The starting design was an antibody Fv against 8-oxo-dGTP diphosphatase. Its heavy chain sat across a largely acidic loop and the adjoining strand, while its light chain covered the target's C-terminal end. All structures and outcomes here were predicted by computation, and none was measured.

Target: MKIIDVAVGVIKRDNQIFISKRADELHQGGLWEFPGGKVEQQETVEQATARELLEEIGIKVLEQSEFMLIEHDYGDKQVRLHIQLIDKFLNEPSGKEGQRTQWVAIENLHLLAFPAANKAIIEKLESVF

Starting design: VH: QVQLQESGPGLVKPSETLSLTCTVSGFSVSNHSWHWVRQAPGKGLEWLGVILLYGVTEYNTPFTSRLTISVDTSKNQFSLKLSSVTAADTAVYYCARRGDGWAFHWGQGTLVTVSS VL: EIVLTQSPDFQSVTPKEKVTITCRASQSLKLVLHWYQQKPDQSPKLLIKHATELESGIPSRFSGSGSGTDFTLTINSLEAEDAATYYCQQYKSDFRTFGQGTKLEIK

Modelled complex:
Amino acid sequence: MKIIDVAVGVIKRDNQIFISKRADELHQGGLWEFPGGKVEQQETVEQATARELLEEIGIKVLEQSEFMLIEHDYGDKQVRLHIQLIDKFLNEPSGKEGQRTQWVAIENLHLLAFPAANKAIIEKLESVF
Amino acid sequence: QVQLQESGPGLVKPSETLSLTCTVSGFSVSNHSWHWVRQAPGKGLEWLGVILLYGVTEYNTPFTSRLTISVDTSKNQFSLKLSSVTAADTAVYYCARRGDGWAFHWGQGTLVTVSS
Amino acid sequence: EIVLTQSPDFQSVTPKEKVTITCRASQSLKLVLHWYQQKPDQSPKLLIKHATELESGIPSRFSGSGSGTDFTLTINSLEAEDAATYYCQQYKSDFRTFGQGTKLEIK
């Protein structure tokens, strides 16, 4: 069984979360997502999170903590989503890769379209904060 | 596994500077944040401050004028200096790392007594 | 500053007893609160995170409940090894403040 680790950055400032959407002209109501990417060989989850967030949205992570671990079993592979909450960072986040971005209040996350796999993340954010 | 060990003098005279070091094993001191917490004898836990990445520090309000937290990457250590101490600063001092769910992973603790 | 007030300060308990410890916050926390156990001469150990989530490796006799300003740690059939001091901790503000502690001793 192949194991794939993915770092997912949930950027929180006060009561707001920074989210992004790929520039996909074919899907006007396209899905929102959290920035992130695969954990590379010889990289920790924390290192991958910091690297991906700097590349994708231009922030320097000052502190992060694991918020959730979400596992998906696809038979021949297992995907592990490491949901990292970032509450301390430098720079103003923006779409460095051309993605559309916004800050959204935690209480309003459920009003936006996210992939079904992200529903647990939104529910926990709304529950805890 | 990450191990945190406090070290430093167990006795400090009033008005002097309390100085402690936390040695980090199994984990690089670089690219992580590091906390200090203390516990006066028979009392509860009191968060003192943190050093974040890039040298950014945050100190609990009562300590902002007296506390300095720093990192020494060559020794894989971080340290605390608390100036102008009094008997009220007598405590067990813990270094800590913020882990899963913002919970602390704690060092062993070291008692520092402030006395003439 | 967010003040956490625990009750009781001290309780003498018998094995198998159900024990509850409370923590009251001076401001609403929702679920932004942890519970720690500290045995004599040891550092604190995480029991419950986010007010209600049992930490991995912690016995299921421990549970956390509450939200906002009123939180409870429950030990549902106390064991002798549970004699310790218990602390709540908030992480809503930049300060990480702790309750004053609740000491449990075995009769």
């Amino acid at each position: 069984m192949k194991i794939i680790d993915v770092a997912v950055g949930v950027i929180k400032r006060d009561n707001q979360i920074f989210i992004s959407k790929r520039a996909d002209e074919l899907h006007q109501g396209g899905l929102w997502e959290f920035p992130g990417g695969k954990v590379e060989q010889q990289e920790t989850v924390e290192q991958a999170t910091a690297r991906e967030l700097l590349e994708e949205i231009g922030i320097k992570v000052l502190e992060q903590s694991e918020f959730m671990l979400i596992e998906h079993d696809y038979g021949d592979k297992q995907v592990r989503l490491h949901i990292q909450l970032i509450d301390k960072f430098l720079n103003e986040p923006s779409g460095k890769e051309g993605q559309r971005t916004q800050w959204v209040a935690i209480e309003n996350l459920h009003l936006l379209a996210f992939p079904a796999a992200n529903k647990a993340i939104i529910e926990k954010l709304e529950s805890v904060f | 596994q990450v191990q945190l060990q406090e070290s430093g003098p167990g006795l400090v005279k009033p008005s002097e500077t309390l100085s402690l070091t936390c040695t980090v094993s199994g984990f690089s001191v670089s690219n992580h944040s590091w906390h200090w917490v203390r516990q006066a004898p028979g009392k509860g836990l009191e968060w003192l401050g943190v050093i974040l990445l890039y040298g950014v520090t945050e100190y609990n309000t009562p300590f902002t004028s007296r506390l300095t937290i720093s990192v020494d990457t060559s020794k894989n250590q971080f340290s605390l200096k608390l100036s102008s101490v009094t008997a009220a600063d007598t405590a067990v001092y813990y270094c800590a790392r913020r882990g899963d769910g913002w919970a602390f992973h704690w060092g062993q603790g070291t008692l520092v007594t402030v006395s003439s | 500053e967010i003040v956490l007030t625990q009750s009781p300060d001290f309780q003498s308990v018998t094995p198998k007893e159900k024990v509850t410890i409370t923590c009251r916050a001076s401001q609403s926390l929702k679920l932004v609160l942890h519970w720690y156990q500290q045995k004599p001469d040891q550092s604190p150990k995480l029991l419950i995170k986010h007010a209600t989530e049992l930490e991995s490796g912690i016995p299921s006799r421990f549970s956390g409940s509450g939200s906002g300003t009123d939180f409870t740690l429950t030990i549902n059939s106390l064991e002798a090894e549970d004699a310790a001091t218990y602390y709540c901790q908030q992480y809503k503000s930049d300060f990480r403040t702790f309750g004053q502690g609740t000491k449990l001793e075995i009769k």

Binder residues carry H: or L: for heavy or light chain, and target residues have no prefix. Numbering is sequential along each chain. At the center of the interface, H:Ser33, H:His35 and H:Arg98 converged on Glu63, with CDR-H2 lying against Leu62.

## Mutant 1

H:Tyr54Glu/H:Gly99Thr changed a CDR-H2 tyrosine resting on Lys60 and Leu62, and a CDR-H3 glycine whose backbone hydrogen-bonded to Ser65. The predicted binding outlook was neutral, so the starting design stayed. The glutamate contacted Leu62 and Leu90, while the threonine only grazed Ser65. Gains and losses may have cancelled.

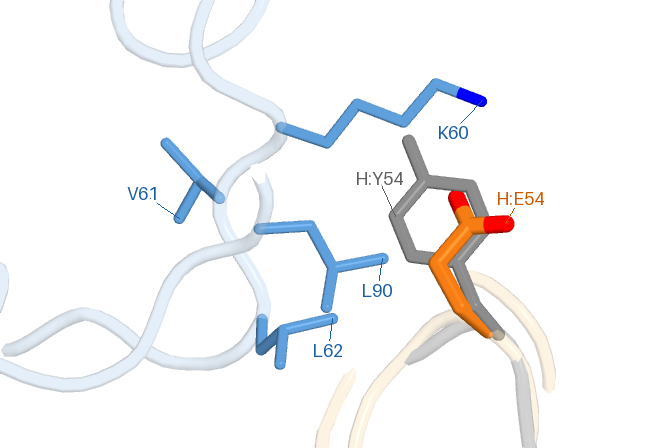
H:Tyr54Glu near Lys60, Leu62 and Leu90, with the old side chain gray, the new one orange and target residues blue. Only one of the repeated predictions is pictured each time, with dashes for its possible hydrogen bonds; the text counts only contacts that most of the models share.

## Mutant 2

H:Tyr54Val replaced the same ring on Lys60 and Leu62 with a short, branched side chain. The computed verdict was greatly reduced binding. Valine reached only Lys60, and H:Trp102 shifted from Phe67 toward Asp87. Its shape may have suited this loop poorly, though the contacts hardly explained so large a loss.

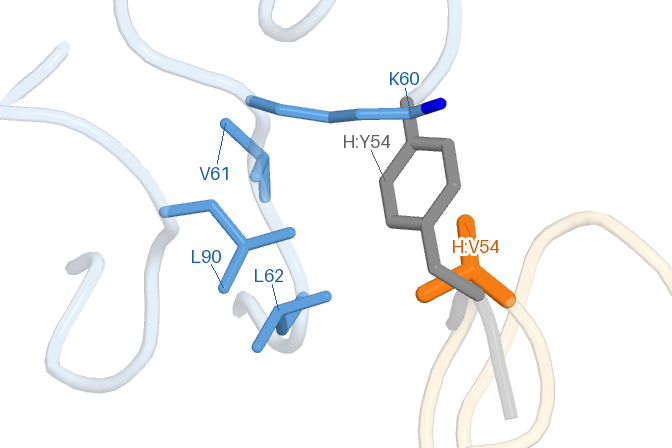
H:Tyr54Val beside Lys60, Val61 and Leu62.

## Mutant 3

H:Tyr54Gln/H:Arg98Gln altered that tyrosine along with the CDR-H3 arginine, which formed salt bridges to Glu63 and Asp87 and a hydrogen bond to Ser65. With this pair, predicted binding weakened sharply. H:Gln54 kept Leu62 and H:Gln98 hydrogen-bonded to Glu63, but both salt bridges vanished, as did the H:His35 bond to Glu63. Losing the positive charge was a plausible cause, although neither edit was tested alone.

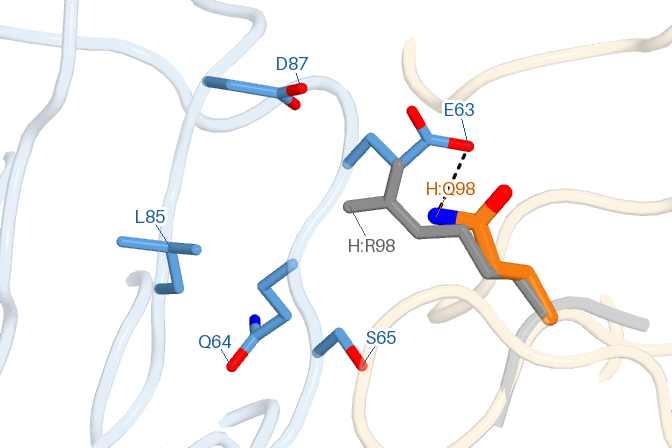
H:Arg98Gln among Glu63, Ser65 and Asp87.

## Mutant 4

H:Leu53Ile reshaped a CDR-H2 residue that lay against Leu62 and shared a backbone hydrogen bond with it. Binding-wise, the mutant was predicted to be essentially unchanged. Isoleucine preserved both contacts, probably because a backbone bond asks little of the side chain.

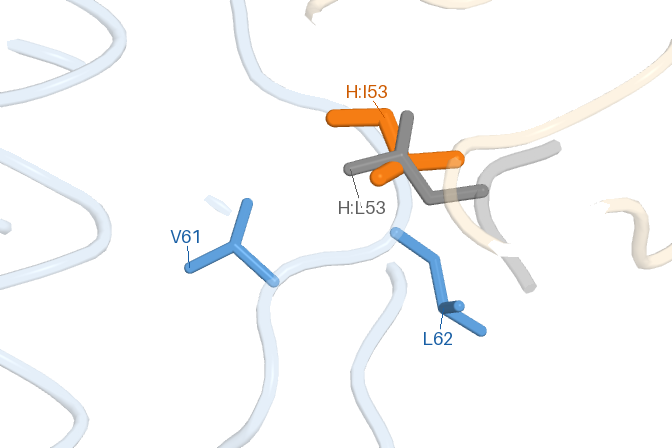
H:Leu53Ile next to Val61 and Leu62.

## Mutant 5

H:Ser33Met enlarged the CDR-H1 serine that hydrogen-bonded to Glu63. Carrying it, the binder was expected to bind far worse than the best design so far. No reliable pose emerged, so new contacts could not be assigned. Methionine lacks the hydroxyl and probably needed more room than this spot offered.

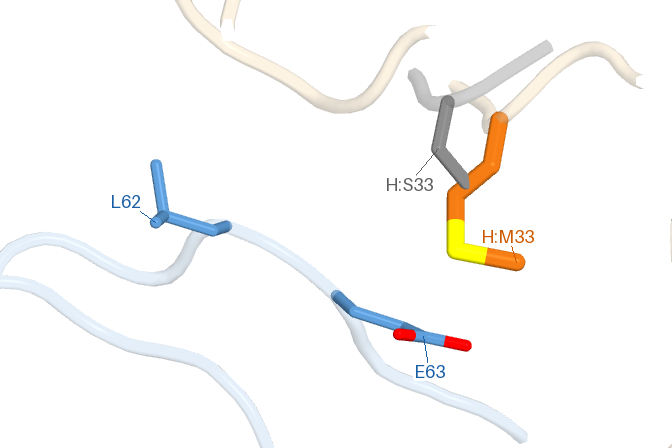
H:Ser33Met with Leu62 and Glu63.

## Mutant 6

H:Glu58Phe put an aromatic ring where CDR-H2 had a salt bridge to Lys88. Against the best design so far, modelled binding was much weaker. Phenylalanine still leaned on Lys88 but could not pair with its charge. Either the missing acid or the added hydrophobic bulk could have been responsible.

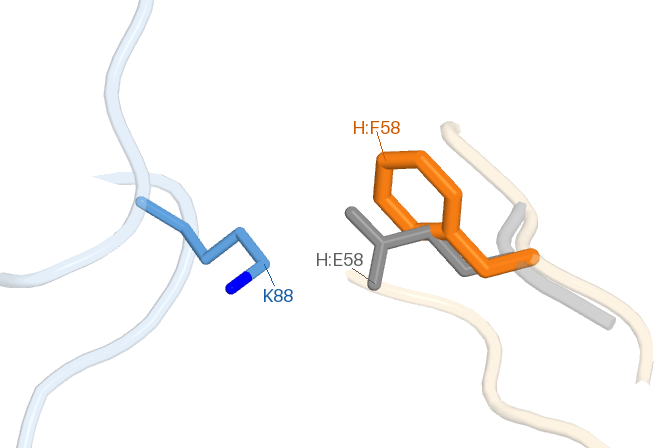
H:Glu58Phe beside Lys88.

## Mutant 7

H:Leu52Val shortened a CDR-H2 leucine that spanned Leu62, Glu63 and Lys88. The predicted outlook was strongly negative. Valine retained the first two contacts but missed Lys88, and H:Trp102 again slid from Phe67 toward Asp87. Leucine's extra length apparently helped it bridge the two target segments.

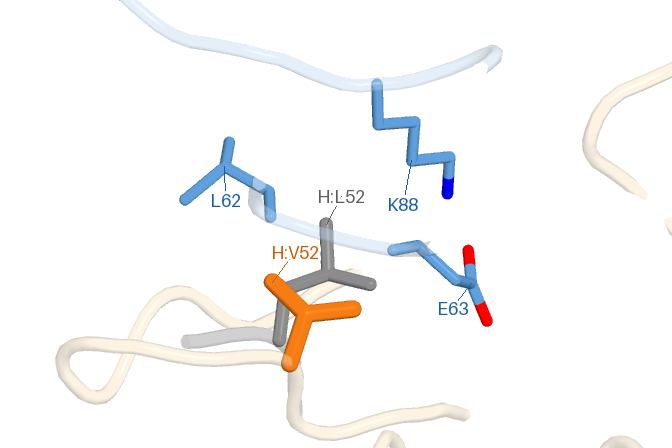
H:Leu52Val with Leu62, Glu63 and Lys88.

## Mutant 8

H:Arg98Glu reversed the charge of the residue engaging Glu63, Ser65 and Asp87. The verdict was a large drop in predicted binding, and the binder could not be placed with confidence. An acid between two target carboxylates would probably be repelled, which fitted the idea from mutant 3 that this position needed positive charge.

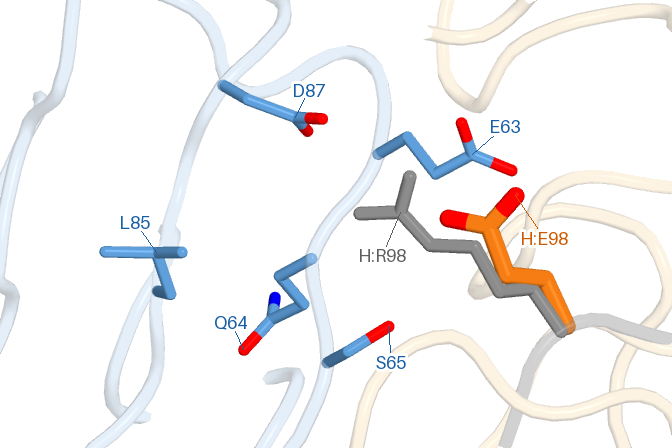
H:Arg98Glu overlaid on the earlier design's pose, near Glu63, Ser65 and Asp87.

## Mutant 9

H:Leu53Tyr introduced a ring at the position paired with the Leu62 backbone. With this edit, computed binding held steady, leaving the starting design in place. Tyrosine kept the backbone bond, touched Val61 and hydrogen-bonded to Gln64, while CDR-H3 contacts rearranged. The additions brought no net benefit, again suggesting that the backbone mattered most here.

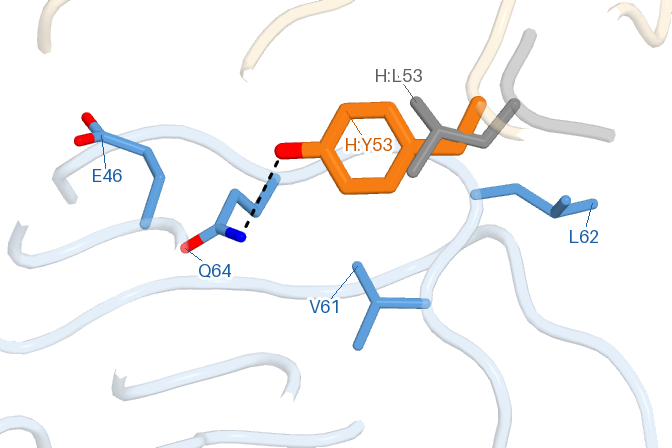
H:Leu53Tyr near Val61, Leu62 and Gln64.

## Mutant 10

L:Leu31Lys added charge at a CDR-L1 position that rested on Val128 and formed a backbone hydrogen bond with it. Binding-wise, the mutant was predicted to be improved, and it became the best design so far. Lysine made the same contacts, so these did not explain the gain. A positive, water-friendly side chain may simply have suited this acidic target better.

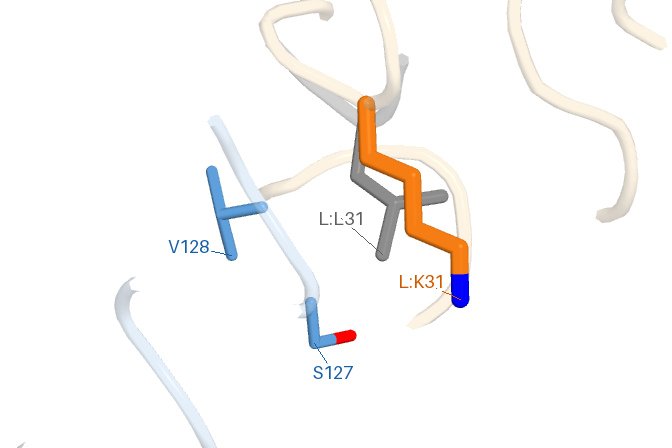
L:Leu31Lys beside Ser127 and Val128.

## Mutant 11

L:Asp94Gln neutralized a CDR-L3 aspartate that, in the updated design, formed a salt bridge with Lys88. Carrying it, the binder was expected to bind like the best design so far, and the edit was not kept. Glutamine only brushed Lys88, but H:Glu58 settled against that lysine, perhaps compensating.

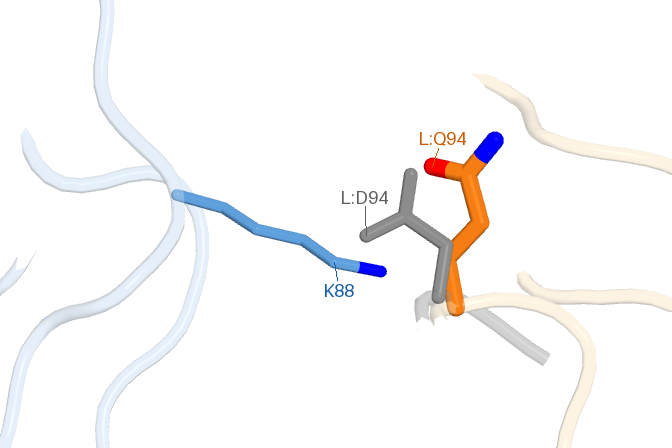
L:Asp94Gln near Lys88.

## Mutant 12

L:Arg96Tyr replaced a CDR-L3 arginine in marginal contact with Glu63 and Asp87. Against the best design so far, this mutant was modelled to bind tighter, and it was carried forward. Tyrosine just skimmed Glu63, while Lys88 gained packing from H:Glu58 and lost its salt bridge to L:Asp94. The arginine had sat near Lys88 in the starting design, so relief of charge repulsion was one possible reason.

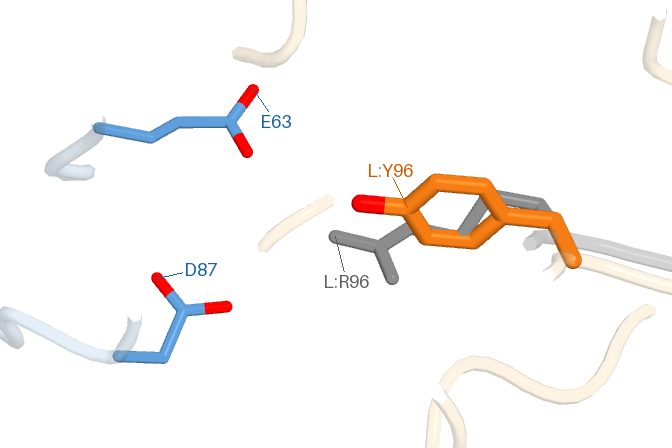
L:Arg96Tyr with Glu63 and Asp87.

## Mutant 13

H:Asn31Asp/H:Leu52Val changed a CDR-H1 asparagine that grazed Gln47, plus the leucine spanning Leu62, Glu63 and Lys88. The computed outlook was negative, and the pair was dropped. Aspartate hydrogen-bonded to Gln47, but valine again missed Lys88, and packing by H:Val56 and H:Glu58 was lost. Given mutant 7, valine was the likelier culprit.

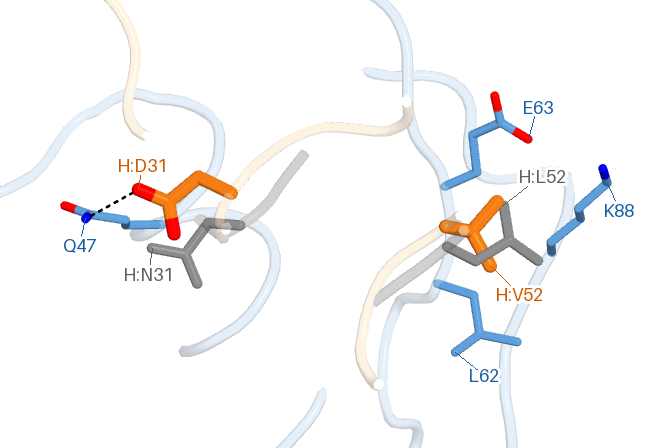
H:Asn31Asp/H:Leu52Val with Gln47, Leu62, Glu63 and Lys88.

## Mutant 14

H:Asp100Ser/H:Trp102Gln edited CDR-H3, where the aspartate sat close to the like-charged Glu66 and the tryptophan lay against Leu85, Asp87 and Phe129. The predicted verdict was improved binding, and both edits were kept.

Serine hydrogen-bonded to Glu66. Glutamine retained Leu85 and bonded to the Ser65 side chain and the backbones of Ser65 and Glu66. L:His50 now reached Phe67 and L:Tyr91 reached Phe129, although H:Tyr54 lost Leu62 and H:Gly99 lost its Ser65 bond. Removing repulsion and satisfying the strand's polar groups could both have helped, but their shares could not be separated.

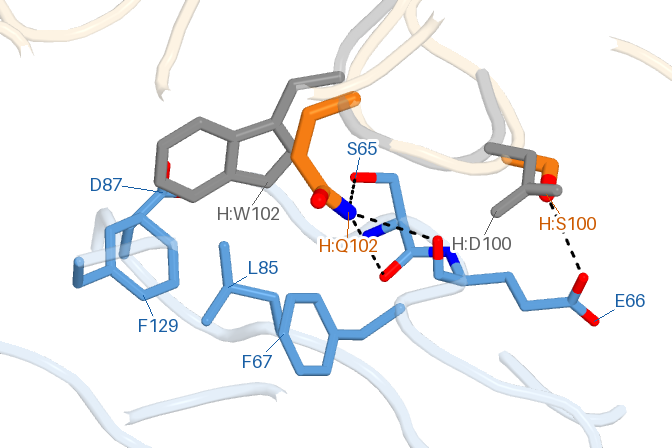
H:Asp100Ser/H:Trp102Gln among Ser65, Glu66, Leu85 and Phe129.

## Mutant 15

H:Leu53Ile was tried on this new background, where leucine still held Leu62 through packing and a backbone bond. With isoleucine, predicted binding stayed level, so leucine remained. Both contacts survived, as in mutant 4, consistent with a tolerant position.

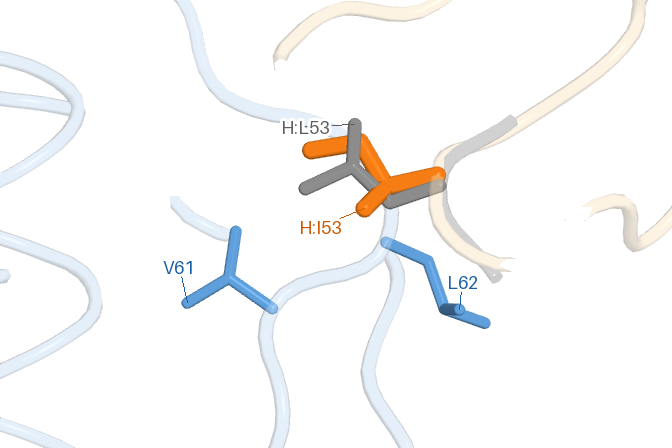
H:Leu53Ile alongside Val61 and Leu62.

## Mutant 16

H:Glu58Asp shortened the glutamate that lay against Lys88 and paired with its charge. Binding-wise, the mutant was computed to be about the same, and it was not adopted. Aspartate made no lasting target contact. The salt bridge therefore looked dispensable, at least on this background, and phenylalanine's penalty in mutant 6 more likely came from bulk or lost polarity.

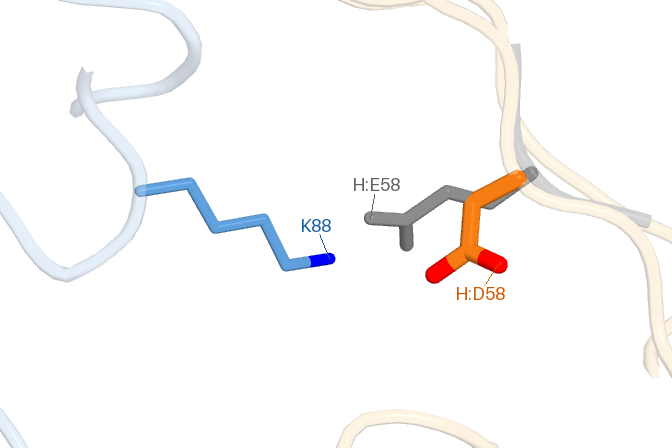
H:Glu58Asp near Lys88.

## What the predictions favored

The best design overall carried L:Leu31Lys/L:Arg96Tyr/H:Asp100Ser/H:Trp102Gln. It was predicted to bind far better than the start, with a confidently modelled interface.

Final design: VH: QVQLQESGPGLVKPSETLSLTCTVSGFSVSNHSWHWVRQAPGKGLEWLGVILLYGVTEYNTPFTSRLTISVDTSKNQFSLKLSSVTAADTAVYYCARRGSGQAFHWGQGTLVTVSS VL: EIVLTQSPDFQSVTPKEKVTITCRASQSLKKVLHWYQQKPDQSPKLLIKHATELESGIPSRFSGSGSGTDFTLTINSLEAEDAATYYCQQYKSDFYTFGQGTKLEIK

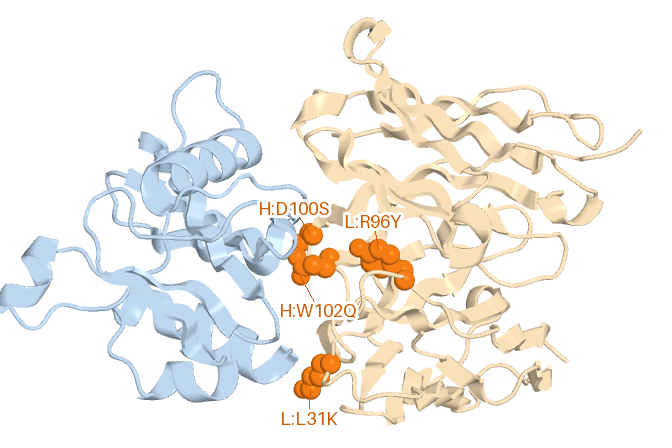
The final complex, with the target pale blue, the binder pale orange and side chains that differ from the start as orange spheres.

The predictions favored a polar core around Glu63: a small hydrogen-bonding residue at H:33, histidine at H:35, and arginine at H:98, which also reached Asp87. Beside it, they preferred leucine at H:52, long enough to span Leu62 and Lys88. H:53 gripped Leu62 through its backbone and accepted leucine, isoleucine or tyrosine.

Along the Ser65 and Glu66 strand, they favored neutral hydrogen-bonding side chains at H:100 and H:102, tested only as a pair. The light chain covered Phe67, Val128 and Phe129, and fared better with lysine at L:31 and tyrosine at L:96. Individual salt bridges to Lys88 appeared optional.

The predictions argued against replacing H:Arg98 with an acid, and probably against neutralizing it. They also disfavored methionine at H:33, valine at H:52 or H:54, and phenylalanine at H:58.